The starting design was a 118-residue nanobody set against a helical surface of a DUF503 domain-containing protein from a Gammaproteobacteria bacterium.

Target sequence: MNTEELDQRREGARLIMDRCRRLARKFDVALKSVEWKENLEDEHSVFTLVVNIESDSAEIQLAESELRAYCAGKTTQGTDAKLESALNKRY

Starting design: EVQLQESGGGLVQAGGSLRLSCAASGSDLSGYTWGWYRQAPGKQREVVAVITPSGVKWYVDSVKGRFTISRDNAKNTVYLQMNSLKPEDTAVYYCNVLDLETRELSEWGKGTLVTVSS

The predicted pose of the binder on its target:
Amino acid sequence: MNTEELDQRREGARLIMDRCRRLARKFDVALKSVEWKENLEDEHSVFTLVVNIESDSAEIQLAESELRAYCAGKTTQGTDAKLESALNKRY
Amino acid sequence: EVQLQESGGGLVQAGGSLRLSCAASGSDLSGYTWGWYRQAPGKQREVVAVITPSGVKWYVDSVKGRFTISRDNAKNTVYLQMNSLKPEDTAVYYCNVLDLETRELSEWGKGTLVTVSS
């Protein structure tokens, strides 16, 4: 994987975590943490975001291409909807 | 309130080049993601290129290797260098900025028309 694609993946991953935190605040959800299960520099076609809320957690699977697309503001695979679904179960 | 003004469009033959500019006023946008978008007649507006505050660039596959996005934070301006233009690049081009907190775009400007003749 080339450096440009890795940079896009890292940026997208960071923005997704930030978005999760922001949505949690918007919905008044007590988010404890959000973190990637896998190392972002490893070769995976799918990455798992772990969303920890109080004493519970949810996992969201996101395609590698979805992470790269997220840095461009794209929502083609419904990333924000997945985040909202994970958070909405916990109000 | 952010005000965006696109310029640099025009009529060009296939294989030619154009450089689009987008100037912003009303706020310092160095911390925002800038994007170029285009809308061809009868089609939905699509994202063409993006540059994040950290300098990470993204391009739609159809323009990769031909278009280059860049930003000049001192001038609050973003550019799109378009090389090897094709008739399918014909569209009205818009710039916009993405608020990373809300993930909402600002208001659209008038755009700048690019016409590529065969």
């Amino acid at each position: 994987m080339n450096t440009e694609e890795l940079d896009q993946r890292r940026e997208g991953a960071r923005l997704i975590m930030d978005r999760c935190r922001r949505l949690a605040r918007k919905f008044d959800v007590a988010l404890k943490s959000v973190e990637w299960k896998e190392n972002l520099e490893d070769e995976h076609s799918v990455f798992t975001l772990v969303v920890n809320i109080e004493s519970d957690s949810a996992e969201i699977q996101l395609a590698e291409s979805e992470l790269r697309a997220y840095c461009a503001g794209k929502t083609t695979q419904g990333t924000d909807a997945k985040l909202e679904s994970a958070l909405n179960k916990r109000y | 309130e952010v005000q965006l003004q696109e310029s640099g469009g025009g009529l060009v033959q296939a294989g030619g080049s154009l450089r689009l500019s987008c100037a912003a006023s009303g706020s310092d946008l160095s911390g925002y993601t800038w994007g170029w978008y285009r809308q061809a007649p009868g089609k939905q507006r699509e994202v063409v290129a993006v540059i994040t505050p950290s300098g990470v660039k993204w391009y739609v596959d159809s323009v990769k290797g031909r278009f280059t996005i860049s930003r000049d934070n001192a001038k609050n301006t973003v550019y799109l260098q378009m090389n090897s233009l094709k008739p399918e690049d014909t569209a009205v081009y818009y710039c916009n900025v993405l608020d990373l907190e809300t993930r909402e775009l600002s208001e659209w400007g008038k755009g700048t028309l690019v016409t590529v003749s065969s």

All structures and binding effects described here were computed, not measured. Residues are numbered sequentially along each chain, not by an antibody scheme.

In the binder's CDR2, Thr52 and Ser54 hydrogen-bonded to target Glu11, Val56 lay against target Asp7, Gln8 and Glu11, and the Lys57 backbone bonded to that same Gln8. Binder Val50 and Trp58 covered target Ala72, while Trp58 and framework Val47 met target Lys74. In CDR3, Leu100 touched target Leu15, Glu101 engaged target Arg19 and Arg22, and Arg103 reached target Arg19 and Tyr70. This design was the first template, meaning the best design so far, on which each round's changes were made.

Round 1 made the change Val56→His, and predicted affinity decreased sharply. The variant could not be placed reliably on the target. Valine had fitted against target Asp7, Gln8 and Glu11, where a larger, more polar ring may have lacked room.

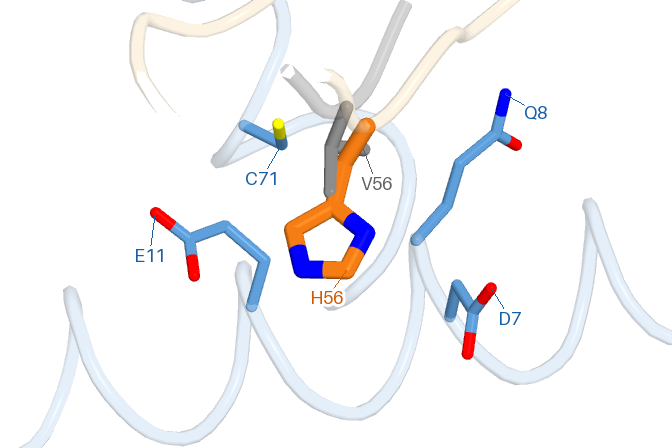
Val56→His, with the old side chain in gray, the new one in orange, and target Asp7, Gln8, Glu11 and Cys71 in blue. Dashes in these pictures mark polar contacts in a single prediction; some don't hold up in repeat predictions, and the text doesn't count them.

Round 2 combined Val50→Ile, Leu100→Ser and Glu101→Gln, with a strongly negative predicted effect. No dependable complex emerged. The changes added bulk beside target Ala72, removed a hydrophobic partner of target Leu15 and neutralized the charge paired with target Arg22, and any of these could have contributed.

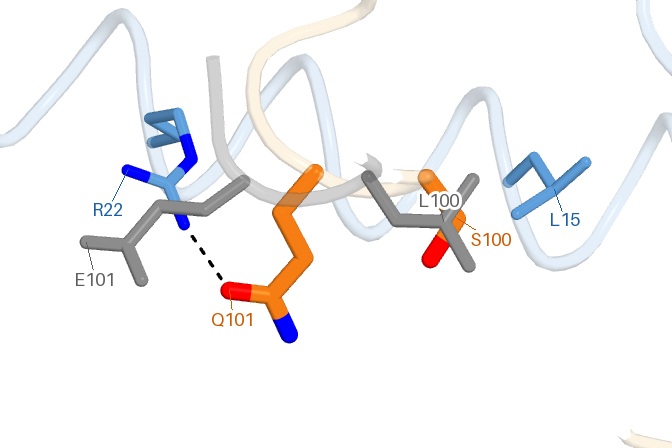
Glu101→Gln and Leu100→Ser beside target Leu15 and Arg22.

Round 3 tried Val56→Tyr, which was predicted to bind far worse. As with histidine, the binder's position was left uncertain. The similar results for both rings suggested that the spot against target Asp7, Gln8 and Glu11 suited a compact side chain.

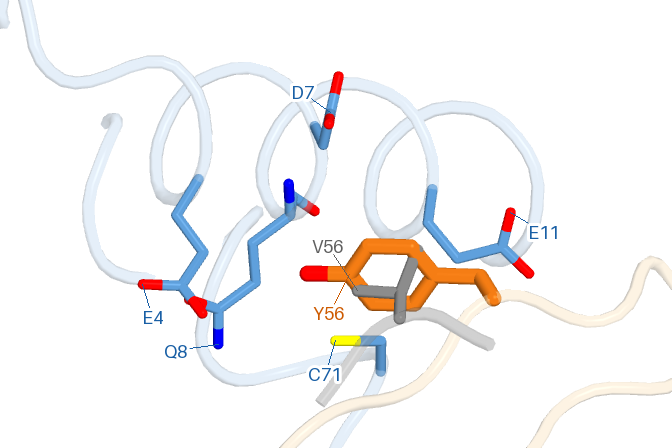
Val56→Tyr among target Glu4, Asp7, Gln8, Glu11 and Cys71.

In round 4, Ser54→Asn, Val56→Glu and Thr102→Val were together predicted to diminish binding greatly. There was no trustworthy arrangement to inspect. Glutamate at position 56 would plausibly be repelled by target Asp7 and Glu11, but the round also replaced a hydrogen-bond partner of Glu11 and a threonine that had grazed target Arg19 and Arg22.

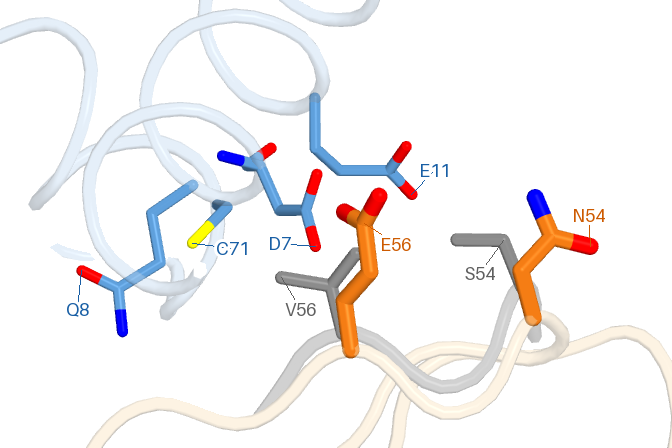
Val56→Glu and Ser54→Asn, overlaid on the template's pose, with target Asp7, Gln8, Glu11 and Cys71.

Round 5 introduced Leu98→Val, Glu101→Asn and Arg103→Gln, and predicted affinity decreased. Asn101 offered target Arg22 a hydrogen bond in place of a salt bridge. Gln103 still rested on target Arg19 but lacked arginine's hydrogen bonds to target Tyr70, and position 98 had little contact before or after. The thinner polar network was a likely cause, and the starting design remained the template.

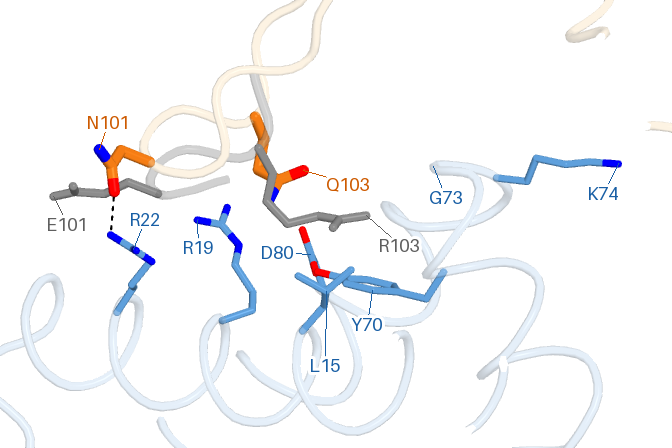
Arg103→Gln and Glu101→Asn near target Arg19, Arg22 and Tyr70.

Round 6 tried Ser54→Arg, and predicted affinity increased. Where serine had hydrogen-bonded to target Glu11, arginine formed a salt bridge with it and lay along both Glu11 and target Arg14. These gains apparently outweighed the nearby positive charge of Arg14 and the loss of contact between binder Leu100 and target Leu15. The variant became the template.

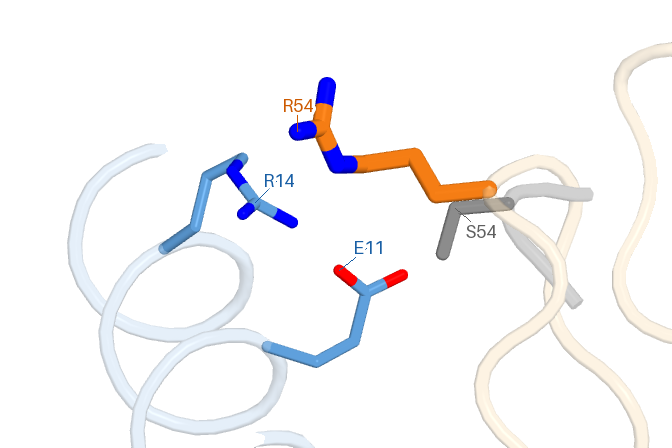
Ser54→Arg beside target Glu11 and Arg14.

Round 7 combined Leu98→Asn, Glu101→Phe and Arg103→Thr, which were predicted to boost binding. Phe101 gave up the salt bridge to target Arg22 but spread across target Leu15, Asp18, Arg19 and Arg22, keeping the backbone hydrogen bond to Arg19. Neither Asn98 nor Thr103 touched the target consistently, so the bonds to target Tyr70 were gone. Elsewhere, binder Thr52 gained contact with target Cys71, and binder Val47 left target Lys74.

An aromatic ring can rest on leucine and on the hydrocarbon stems of charged residues, which made Phe101 a plausible source of the gain, although this round did not isolate it. All three changes joined Arg54 in the template.

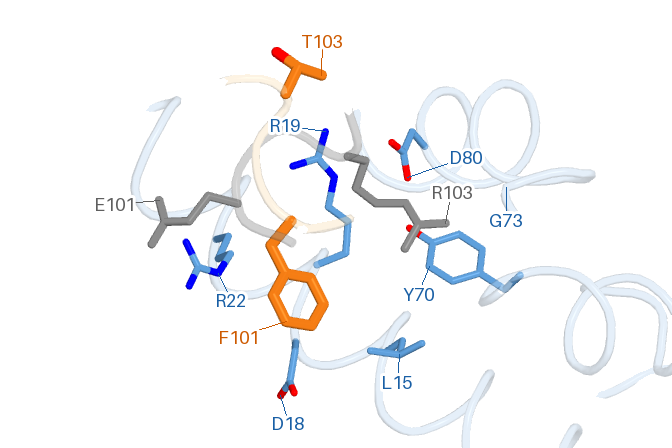
Glu101→Phe and Arg103→Thr with target Leu15, Asp18, Arg19, Arg22 and Tyr70.

In round 8, Arg54→Lys had a negative predicted effect. Lysine stayed against the like-charged target Arg14 but lost the salt bridge and packing with target Glu11. It seemed to keep the cost of a positive charge without the benefit, and the return of binder Val47 to target Lys74 did not compensate.

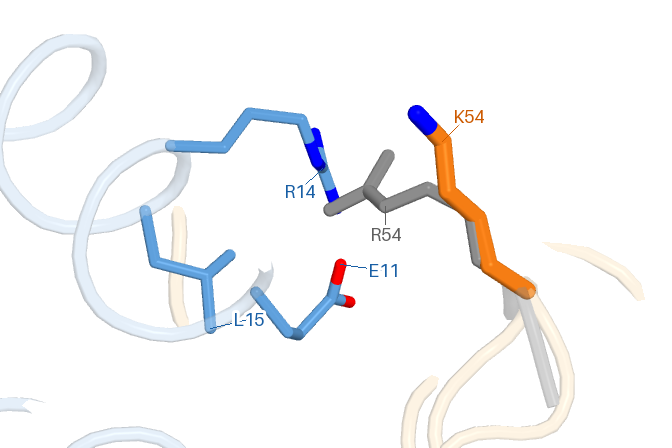
Arg54→Lys near target Glu11, Arg14 and Leu15.

Round 9 made the reversion Arg54→Ser, and the variant was predicted to bind worse. Serine recovered its hydrogen bond to target Glu11, and binder Val47 again met target Lys74, but the salt bridge and broader packing disappeared. Arginine's advantage therefore held with the altered CDR3 too.

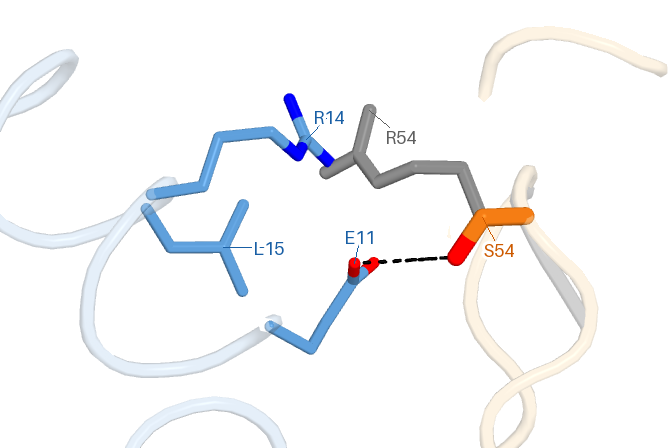
Arg54→Ser with target Glu11, Arg14 and Leu15.

With Thr52→Ser in round 10, predicted affinity decreased steeply. Serine kept the hydrogen bond and contact with target Glu11 but no longer reached target Cys71. The binder shifted, its Arg54 gaining a salt bridge to target Asp18 while its Phe101 slipped off target Leu15. Threonine's methyl group may thus have helped to seat the whole interface.

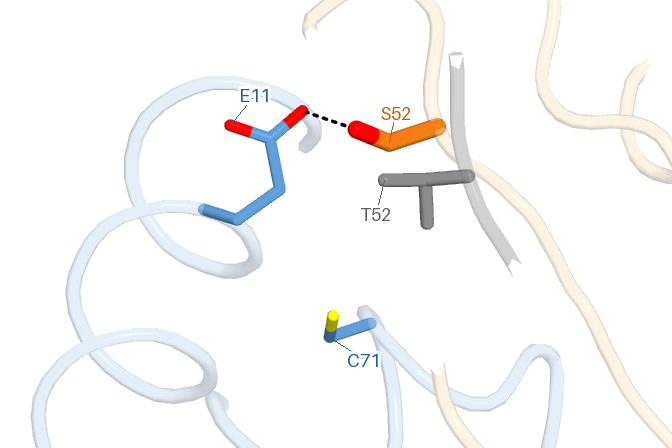
Thr52→Ser beside target Glu11 and Cys71.

Round 11 made the CDR1 change Thr33→Trp, which was predicted to diminish binding. Threonine had only brushed target Cys71, whereas tryptophan hydrogen-bonded to its backbone and leaned on target Leu15. Binder Val47 and Leu100 also picked up target Lys74 and Tyr70, respectively. However, binder Thr52 lost its hydrogen bond and packing with target Glu11, and Phe101 lost target Asp18. The large ring appeared to displace more useful contacts than it added.

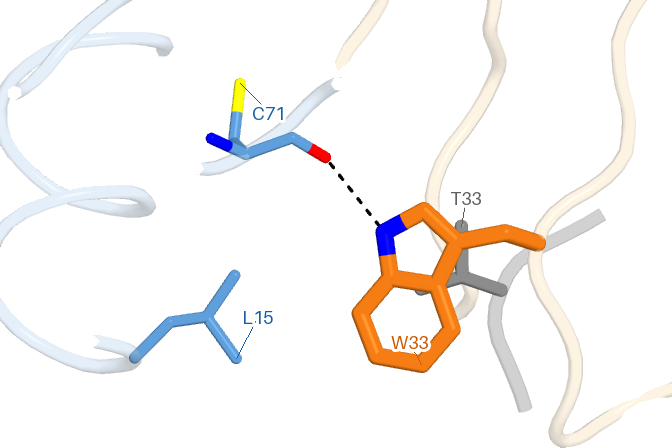
Thr33→Trp near target Leu15 and Cys71.

Round 12 tried Leu100→Met, and predicted affinity was essentially unchanged. Methionine kept the contact that leucine by then made with target Cys71 and extended to target Leu15, while binder Val47 regained target Lys74. Either hydrophobic side chain seemed acceptable, but the added contacts brought no clear benefit, and the template kept leucine.

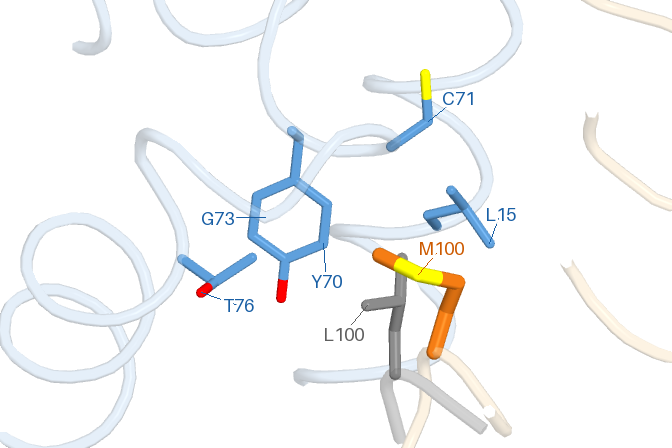
Leu100→Met among target Leu15, Tyr70, Cys71, Gly73 and Thr76.

Round 13 brought together Val50→Thr, Asp99→Gly and Phe101→Leu, and the predicted effect was strongly negative. The modelled complex was too uncertain to explain why. Added polarity beside target Ala72, a more flexible CDR3 and less coverage of the patch around target Leu15 and Arg19 were all possibilities.

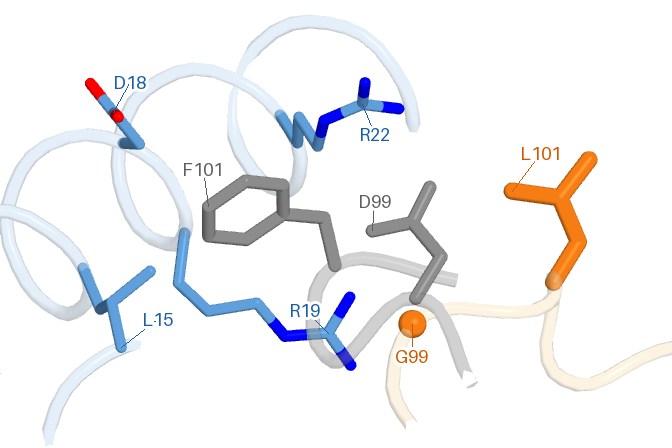
Phe101→Leu and Asp99→Gly, overlaid on the template's pose, with target Leu15, Asp18, Arg19 and Arg22.

In round 14, a variant with Arg54→Ser, Trp58→Asp and Phe101→Trp was predicted to bind far worse. It found no convincing position on the target. Serine at 54 had already been unfavorable alone. Removing the aromatic cover from target Ala72 and Lys74, or enlarging the ring at binder position 101, may have deepened the loss.

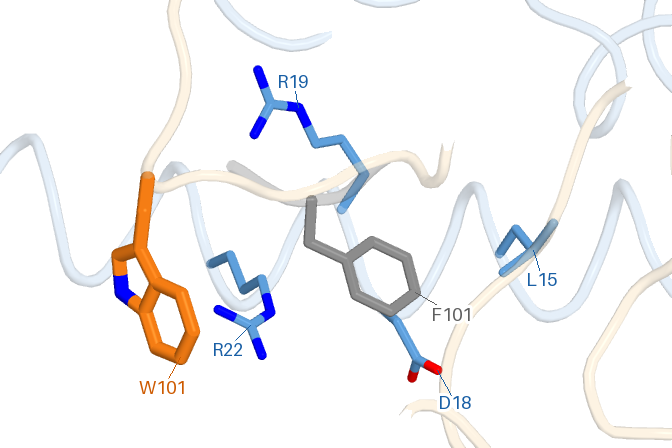
Phe101→Trp, overlaid on the template's pose, with target Leu15, Asp18, Arg19 and Arg22.

Round 15 made the change Phe101→Arg, and predicted affinity decreased. Arginine retained contact with target Asp18 and Arg22 and the backbone bond to target Arg19, but it stopped packing against target Leu15 and Arg19 and brought positive charge close to Arg22. Lost hydrophobic contact and repulsion probably outweighed the new contacts of binder Val47 with target Lys74 and binder Thr102 with target Arg22.

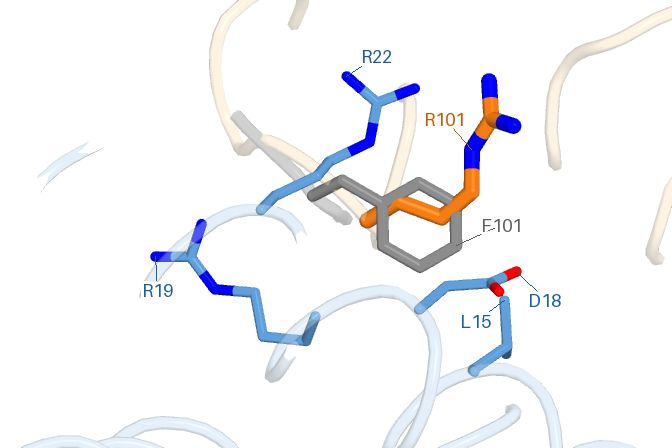
Phe101→Arg beside target Leu15, Asp18, Arg19 and Arg22.

Round 16 combined Val50→Leu, Thr52→Met and Arg54→Gln, which were predicted to diminish binding severely. No reliable binding geometry emerged. The changes removed the hydroxyl and the charge that had engaged target Glu11 and added bulk near target Cys71 and Ala72, though their separate effects could not be told apart.

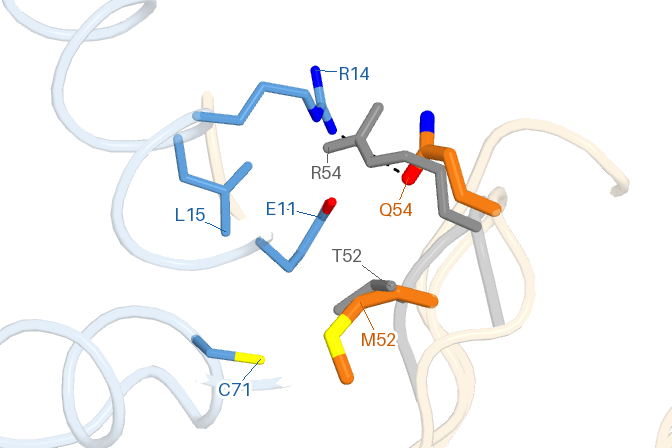
Arg54→Gln and Thr52→Met with target Glu11, Arg14, Leu15 and Cys71.

The best design overall was the template from round 7, carrying Ser54→Arg, Leu98→Asn, Glu101→Phe and Arg103→Thr. It was predicted to bind better than the starting design, and its interface was modelled with moderate confidence.

Final design: EVQLQESGGGLVQAGGSLRLSCAASGSDLSGYTWGWYRQAPGKQREVVAVITPRGVKWYVDSVKGRFTISRDNAKNTVYLQMNSLKPEDTAVYYCNVNDLFTTELSEWGKGTLVTVSS

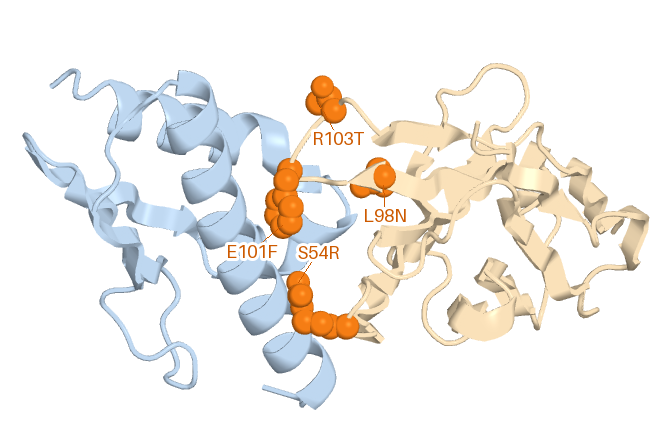
The whole final complex, with the target in pale blue, the binder in pale orange and the side chains that differ from the start as orange spheres.

The predictions favored a binder whose CDR2 closed around target Glu11. That meant threonine at 52, with both its hydroxyl and its methyl group, arginine at 54 for the salt bridge, and a compact valine at 56. In CDR3 they favored phenylalanine at 101, lying across target Leu15, Asp18, Arg19 and Arg22, with leucine or methionine at 100 beside target Cys71. Binder Val50 and Trp58 supplied hydrophobic cover around target Ala72, although neither was changed alone, while the bonds from binder Arg103 to target Tyr70 could be given up as part of the CDR3 changes.

The predictions argued against histidine or tyrosine at binder position 56, serine at 52, lysine or serine at 54, arginine at 101 and tryptophan at 33. They favored preserving the fit around target Glu11 and Leu15 over adding contacts that disturbed it.